Varying a minibinder against a putative restriction endonuclease domain

The target is a putative restriction endonuclease domain-containing protein, or possibly one domain of it: MITTLSTENLPLVLQLSPAIAITDEQFFALCQLNRDYCLERNAKGELLIMSPTDLETGNRNAKLTQQLANWTDEDVSGIGFDSSTGFKLPNGANRSPDAAWMTLEKWNSLTEDQKIRFAPVCPDFVVEIRSPSDQLQSLQDKLQEYIDNGVKLGWLIDRKNRLVYIYRPQTEVECLENPDTVNGDPILSGFQLQMDKIW

The starting design is a 76-residue minibinder: GVRLDLERHGDRATLILDVDGKEDIIDAPNNQHNIDLLATIIASLLRDHPQEDRNALADSYRENGIAQSVVEYARS

Modelled complex:
Amino acid sequence: MITTLSTENLPLVLQLSPAIAITDEQFFALCQLNRDYCLERNAKGELLIMSPTDLETGNRNAKLTQQLANWTDEDVSGIGFDSSTGFKLPNGANRSPDAAWMTLEKWNSLTEDQKIRFAPVCPDFVVEIRSPSDQLQSLQDKLQEYIDNGVKLGWLIDRKNRLVYIYRPQTEVECLENPDTVNGDPILSGFQLQMDKIW
Amino acid sequence: GVRLDLERHGDRATLILDVDGKEDIIDAPNNQHNIDLLATIIASLLRDHPQEDRNALADSYRENGIAQSVVEYARS
Repeated sequence: MITTLSTENLPLVLQLSPAIAITDEQFFALCQLNRDYCLERNAKGELLIMSPTDLETGNRNAKLTQQLANWTDEDVSGIGFDSSTGFKLPNGANRSPDAAWMTLEKWNSLTEDQKIRFAPVCPDFVVEIRSPSDQLQSLQDKLQEYIDNGVKLGWLIDRKNRLVYIYRPQTEVECLENPDTVNGDPILSGFQLQMDKIW
Repeated sequence: GVRLDLERHGDRATLILDVDGKEDIIDAPNNQHNIDLLATIIASLLRDHPQEDRNALADSYRENGIAQSVVEYARS
């Protein structure tokens, strides 16, 4: 098994076609065998290898997940997911957003087997928090990809510049400067992310 | 057959993976840690290949200076 090593010059993008065509089953197995790394697959089938996030970003992901989970405990319209969750998008990509949410109707439509794998289901809401190693444009492209694949609301949180980009279908991207809160209306009606814990 | 060849050019490296005559060319930083990581991932993706192929991959890893722990992983 791969030992944990210090990594420089991550993330890496690997195109392994035509010699290796990674199936969904192989991708899932690869993720299970390489838990020290964050693995994604883009729409072109390229494997993306990323290091675990830094301590500060990890703390902010935890606060984001806490607030979403607290809200979903009181509002029973859907179910939330943390950054360890993988989704298979309609375009073929395997993505792991920092936080996600889907309607309870969508969750209940999944088989039990789908719930224990990377389900071929697009969440209704995603959040990405920019880490120091992230290029803003790459995250903006990823948020647009989510929207193009059926996500209804996406947030890109740029802590460095204290900006929040709001992505919605068929709508120009909105940019909030240093907001105190970000609301999930109408998709997550009543959800308010308190930014003082995220910045 | 299966083999990986490695070419280093300054701060970049090229991994040339041949699987049964199909060739992938992978550009990566010339960093031993990252090269060993890529080699490990490639070996993981080829676990269902015959032992003969895995042995050949492992031999090519050794010939190209990939870490011995990864050579052993590829062979196993």

All structures and binding outcomes here are computed predictions, and none has been measured in an experiment.

What happens with the replacement L45D? In the starting design, which is the first baseline, binder Leu45 sits on helix 1, touches target Ile20, Ile22 and Leu30, and hydrogen-bonds through its backbone to target Gln26. The variant scores far below the baseline and is dropped. No reliable bound arrangement emerges, probably because a charged aspartate pays heavily to give up water among nonpolar side chains.

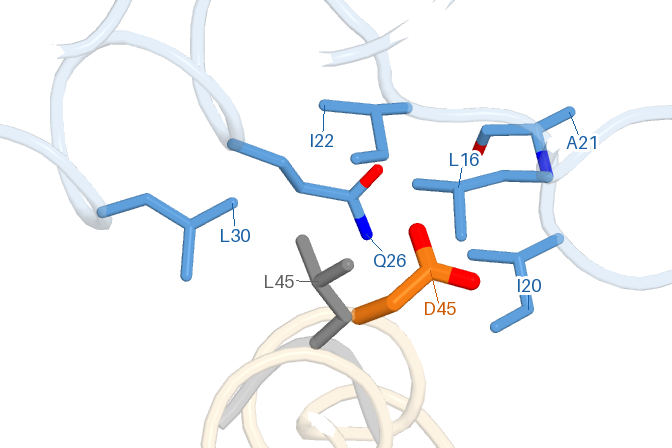
L45D near target Ile20, Ile22 and Leu30, with the old side chain in gray, the new one in orange and target residues in blue. Throughout, dashed lines are the polar contacts of just the one model drawn; the text goes by what most predictions agree on, which may be fewer bonds.

How does a positive charge there, L45K, fare together with D24L? Binder Asp24, on strand 3, lies against target Leu16, Ser17 and Ala19 and hydrogen-bonds to the backbone of Ala19 and Ile20. Predicted binding is far weaker, so the baseline stands. The binder cannot be placed with confidence. Lysine may bury a charge, and a leucine side chain cannot make aspartate's hydrogen bonds, so either could be responsible.

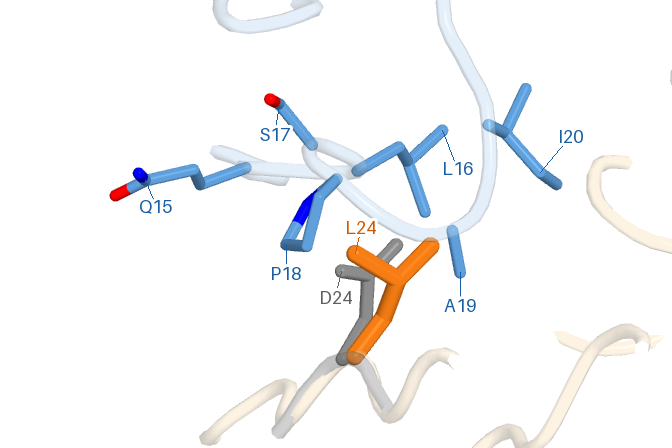
D24L, laid onto the earlier design's pose, beside target Leu16, Ser17, Ala19 and Ile20.

What if Asp24, with its hydrogen bonds to that target loop, is replaced alone through D24S? This variant is predicted to bind far more tightly and becomes the baseline. Binder Ser24 hydrogen-bonds to the backbone of target Leu16, Ser17 and Ala19 and still touches Leu16. Nearby, binder Leu17 gains contact with target Ala19, while binder Lys22 and Ile26 each give up a contact. A small, neutral hydroxyl probably fits against the loop's backbone more easily than a carboxylate.

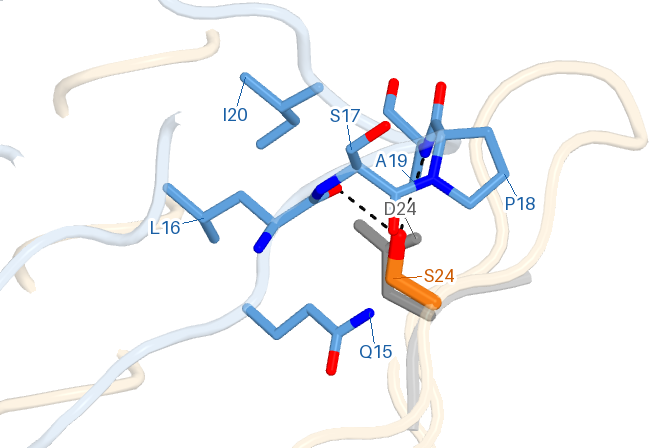
D24S beside target Leu16, Ser17, Ala19 and Ile20.

What comes of pairing V19I with D59E? Binder Val19, on strand 2, touches target Ala19, while binder Asp59, on helix 2, has no consistent contact with the target. The pair scores below the baseline and is set aside. Glu59 finds no steady partner either, and Ile19 adds target Ile20. Other contacts shift, with binder Ser24 no longer resting on target Leu16 and binder Leu45 losing its bond to target Gln26. The bulkier isoleucine may nudge the binder out of position, though it is not tested alone.

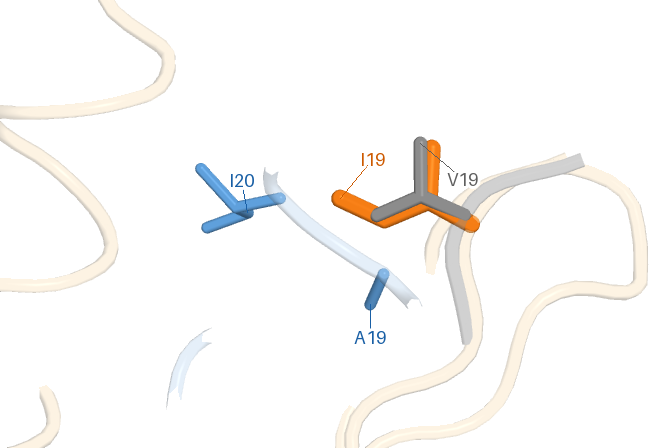
V19I beside target Ala19 and Ile20.

Does K22Y make a difference on strand 3, where binder Lys22 leans on target Pro18? Predicted binding is about the same, and lysine stays. Tyrosine touches the same proline and nothing more. Aromatic rings often stack well on proline, but here the ring seems to offer little beyond lysine's long carbon chain.

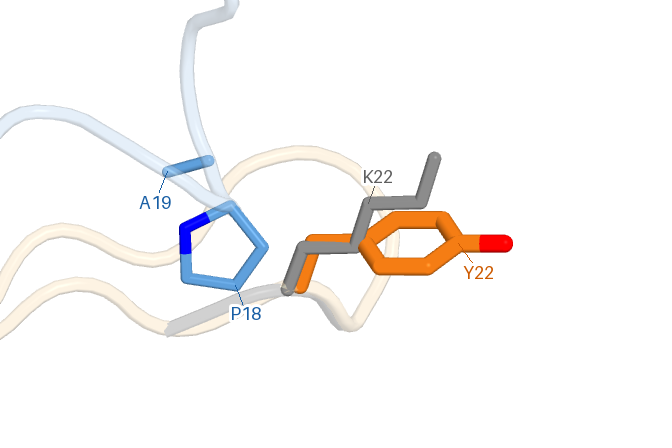
K22Y beside target Pro18 and Ala19.

How do S24D and L45I do together? Binder Ser24 bonds to the target loop's backbone, and binder Leu45 meets target Ile20, Ile22 and Gln26. The variant is predicted to bind far more weakly and is not kept. Asp24 retains a backbone hydrogen bond only to target Ala19, while Ile45 touches target Ile20, Ile22 and Leu30 but lacks the bond to Gln26. Given the earlier effect of D24S alone, restoring aspartate could explain the drop, leaving isoleucine's share unknown.

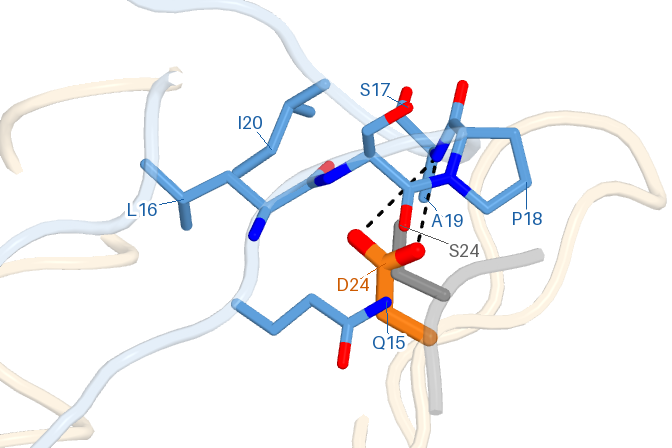
S24D beside target Leu16, Ser17 and Ala19.

What about L37Y with L45Q, both on helix 1? Binder Leu37 touches target Ile2, Leu5, Tyr37 and Ile49, and binder Leu45 lies by target Ile20, Ile22 and Gln26. The result is about level with the baseline, which stays. The new tyrosine loses target Ile2 but hydrogen-bonds to target Asn34, and the glutamine still touches target Ile20 and Ile22. A neutral polar residue may be tolerable at position 45, or a gain at one site may hide a loss at the other.

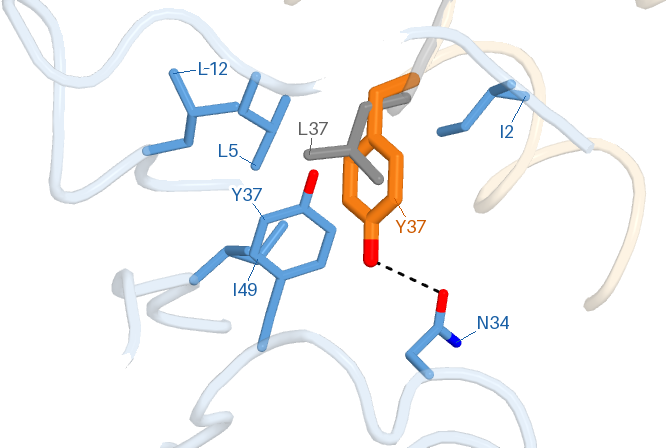
Binder L37Y among target Leu5, Asn34, Tyr37 and Ile49.

What does an added methyl group do in S24T, where the binder's serine bonds to the backbone of target Leu16, Ser17 and Ala19? Predicted binding is weaker, so serine remains. Threonine makes the same hydrogen bonds and also rests against target Ser17, so the contacts do not explain the loss. Its branched side chain may fit less comfortably so close to the loop.

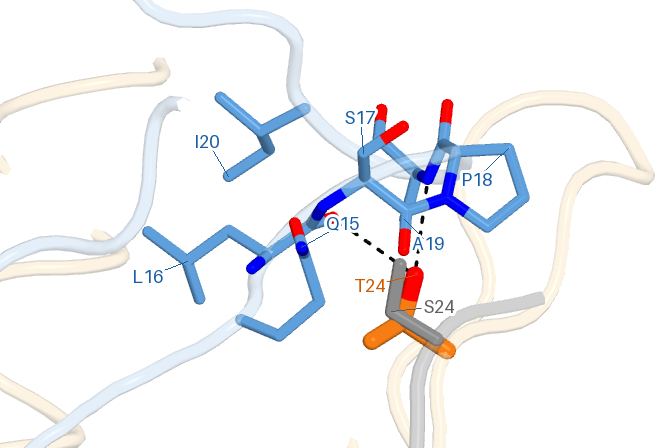
S24T beside target Leu16, Ser17 and Ala19.

Where does a round combining L17R and L45I land? Binder Leu17, on strand 2, covers target Ala19 and Ile20, and binder Leu45 also meets Ile20, along with Ile22 and Gln26. It scores far below the baseline and is discarded. The modelled complex is too uncertain to read. A charged arginine on a nonpolar patch is a plausible cause, but the isoleucine may contribute.

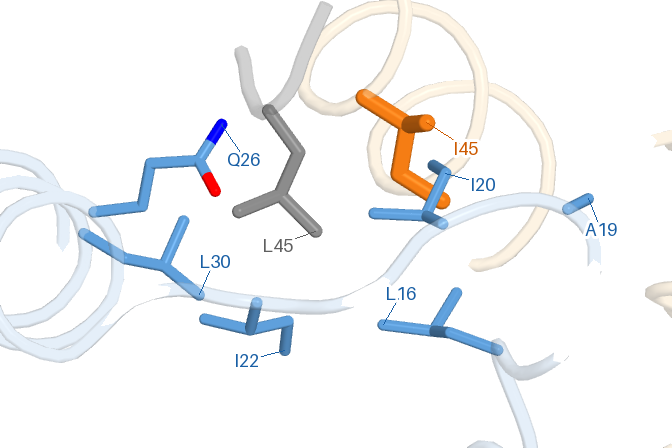
L45I, laid onto the earlier design's pose, near target Ile20, Ile22, Gln26 and Leu30.

How does helix 1 respond to H33T and I41L? Binder His33 touches target Ser6, and binder Ile41 sits against target Leu30, Leu47 and Ile49. This pair is predicted to bind more weakly, and neither replacement is kept. Thr33 only grazes target Thr4 and Ser6, while Leu41 loses target Leu47. Looser packing at either site could explain the result, since leucine matches isoleucine in size but not in shape.

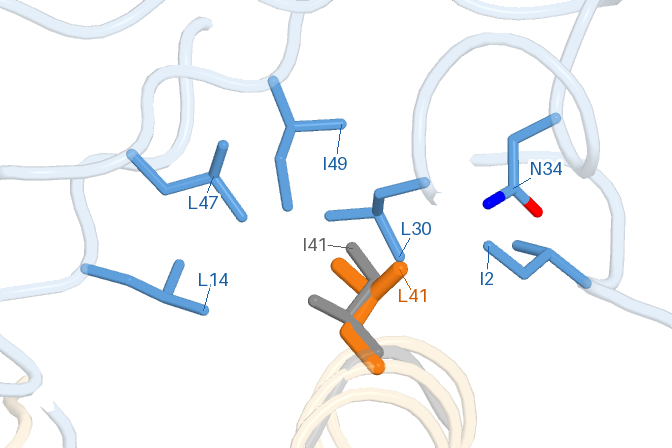
I41L among target Leu30, Leu47 and Ile49.

What follows from L17W with H33L, replacing the binder leucine on target Ala19 and Ile20 and the binder histidine on target Ser6? Predicted binding is far weaker, leaving the baseline in place. There is no trustworthy pose to inspect. Tryptophan may be too bulky, and leucine removes a polar group next to a polar loop, but this round cannot separate them.

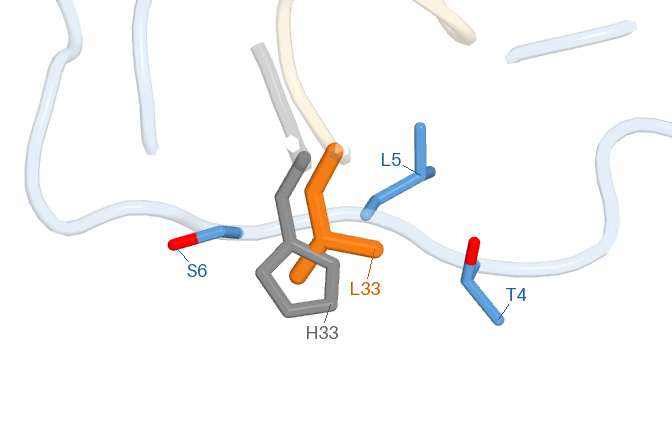
H33L beside target Thr4, Leu5 and Ser6.

What do two glutamines on helix 1, N34Q and S44Q, bring? Binder Asn34 hydrogen-bonds to the backbone of target Glu8 and touches target Leu12, while binder Ser44 just brushes target Leu30. The variant scores above the baseline and takes its place. Gln34 keeps the backbone bond and rests on target Glu8 instead of Leu12. Gln44 lies against target Leu30 and Leu33 and hydrogen-bonds to target Asn34, and binder Leu45 gains target Leu30. The longer reach at position 44 is an appealing explanation, though neither replacement is isolated.

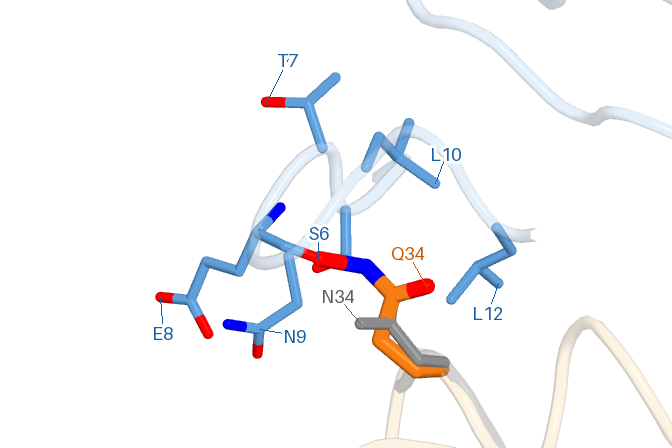
Binder N34Q beside target Glu8, Asn9 and Leu12.

What is the effect of S69W on helix 3, where binder Ser69 scarcely reaches target Ile2? The variant scores about the same and is not carried forward. Tryptophan makes no lasting contact with the target, which suggests that this position lies outside the main interface.

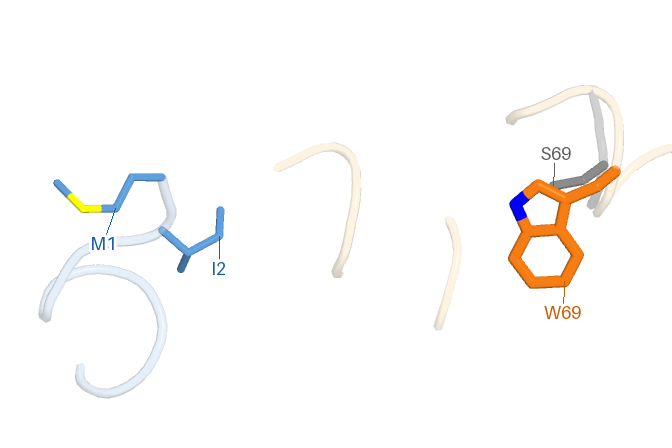
S69W near target Met1 and Ile2.

How does Q34H compare, given that binder Gln34 touches target Glu8 and bonds to its backbone? Predicted binding is essentially unchanged, and the baseline holds. Histidine instead hydrogen-bonds to target Thr4 and touches Thr4 and Leu12. Binder Ile26 also gains target Leu14, and binder His33 bonds to target Tyr37. One set of contacts seems to be traded for another of similar worth.

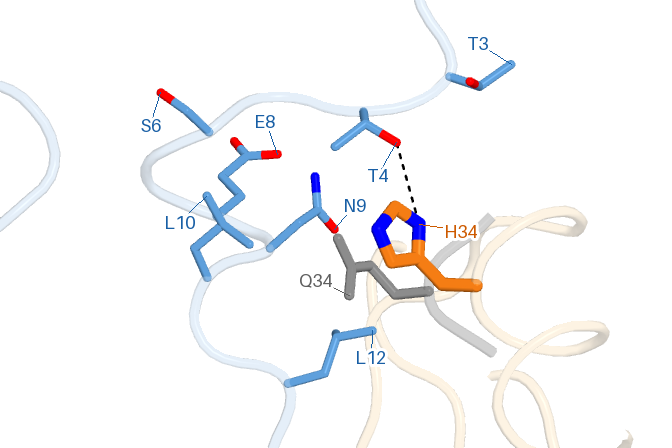
Q34H beside target Thr4, Glu8 and Leu12.

What about Q34F together with L38I? Binder Gln34 holds its bond to target Glu8, and binder Leu38, one helical turn along, touches target Leu12 and Leu14. The pair is predicted to bind more tightly and becomes the baseline. Phe34 gives up the hydrogen bond and spreads across target Ser6, Asn9, Leu10 and Leu12, while Ile38 keeps both of its predecessor's partners. Binder His33 bonds to target Tyr37, and binder Ile41 and Ile42 pick up target Leu47 and Leu16, respectively. Broader packing along the helix probably helps, though the credit cannot be divided.

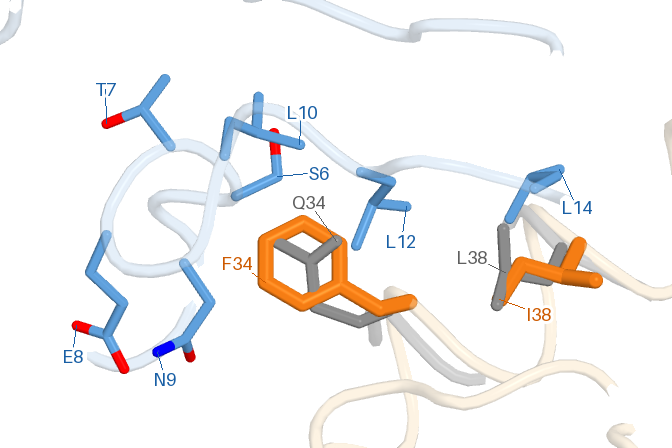
Q34F and L38I beside target Ser6, Asn9, Leu10, Leu12 and Leu14.

What happens when F34T accompanies L37Y? Binder Phe34 covers target Ser6, Asn9, Leu10 and Leu12, and binder Leu37 now touches target Tyr37 and Ile49. The variant roughly ties with the baseline and is not adopted. Thr34 keeps only target Leu12, and some neighbouring contacts disappear, but the new tyrosine adds target Leu5 and again bonds to target Asn34. These gains and losses may cancel.

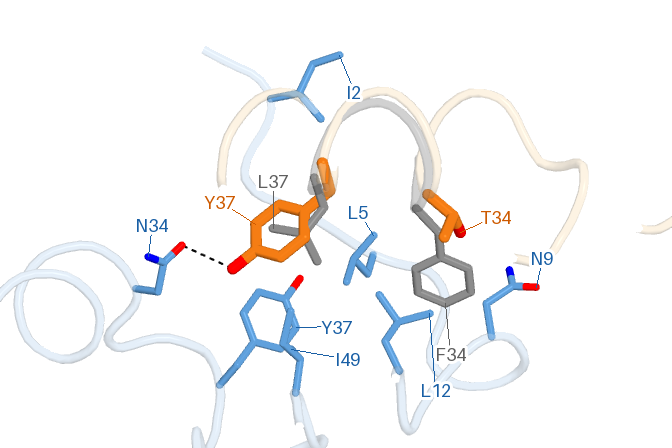
Binder L37Y and F34T among target Leu5, Leu12, Asn34, Tyr37 and Ile49.

What does L17W do by itself, where binder Leu17 touches target Ala19 and Ile20? It scores below the baseline, so leucine stays. Tryptophan retains only target Ile20, while binder Ile42 loses target Leu16 and binder Leu46 loses target Ile20. The large ring probably holds this end of helix 1 away from the target.

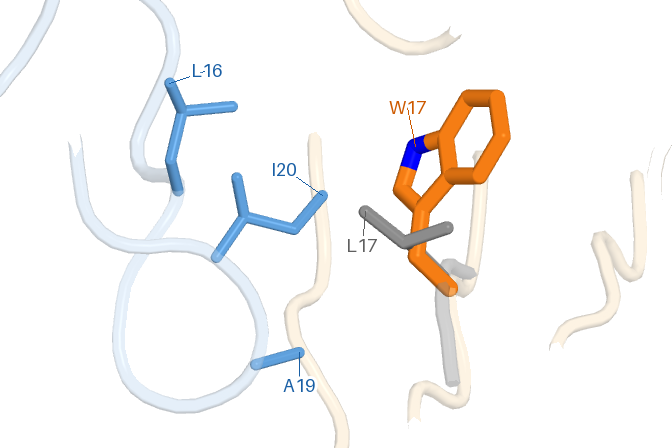
L17W beside target Leu16, Ala19 and Ile20.

How do H33E and F34L fare? Binder His33 touches target Ser6 and bonds to target Tyr37, while binder Phe34 lies on target Ser6, Asn9, Leu10 and Leu12. Predicted binding is much the same, and the baseline is retained. Glu33 hydrogen-bonds to the backbone of target Ser6, and Leu34 touches target Leu5, Asn9 and Leu12. This part of the target appears to accept several arrangements.

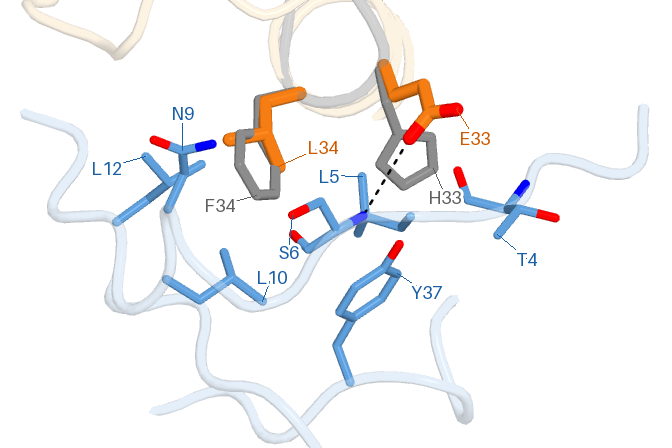
F34L and H33E beside target Leu5, Ser6, Asn9, Leu12 and Tyr37.

The best design overall carries D24S, N34F, L38I and S44Q and is predicted, with a confidently modelled interface, to bind far more tightly than the start: GVRLDLERHGDRATLILDVDGKESIIDAPNNQHFIDLIATIIAQLLRDHPQEDRNALADSYRENGIAQSVVEYARS

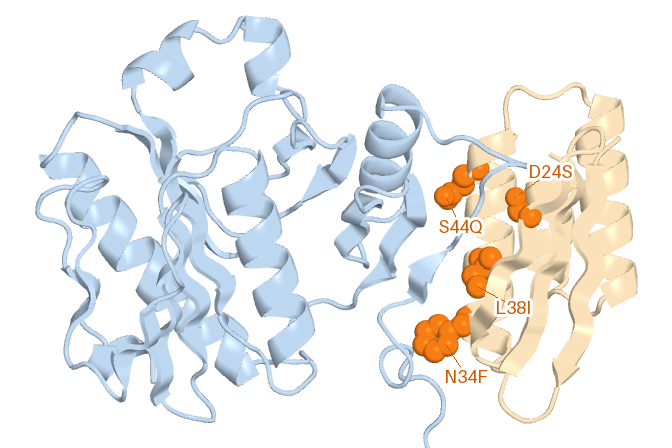
The whole final complex, with the target in pale blue, the binder in pale orange and the side chains that differ from the start as orange spheres.

So what does this target want from a binder? Most clearly, the predictions favor a small, neutral hydrogen-bonding side chain at binder position 24, facing the backbone of target Leu16, Ser17 and Ala19. Serine scores above threonine and far above aspartate. Beside it, they favor a medium-sized nonpolar residue, binder Leu17, over target Ala19 and Ile20.

Along helix 1, the predictions favor a mostly hydrophobic face. Binder Phe34 and Ile38 cover the region around target Leu12 and Leu14, binder Leu37 and Ile41 meet at target Ile49, and binder Leu45 and Leu46 close over target Ile20. Binder Gln44 adds a long polar side chain that reaches target Asn34. The residues at binder positions 34, 38 and 44 arrive in paired replacements, so their individual worth is uncertain, and position 34 accommodates varied chemistry.

The predictions argue against charge at binder position 45, a bulky ring at 17, and charge or branching at 24. Arginine at 17 and isoleucine or leucine swaps at 19, 41 and 45 also deserve caution, although each is tested only alongside another change. Aromatic rings at binder positions 22 and 69 bring no predicted benefit.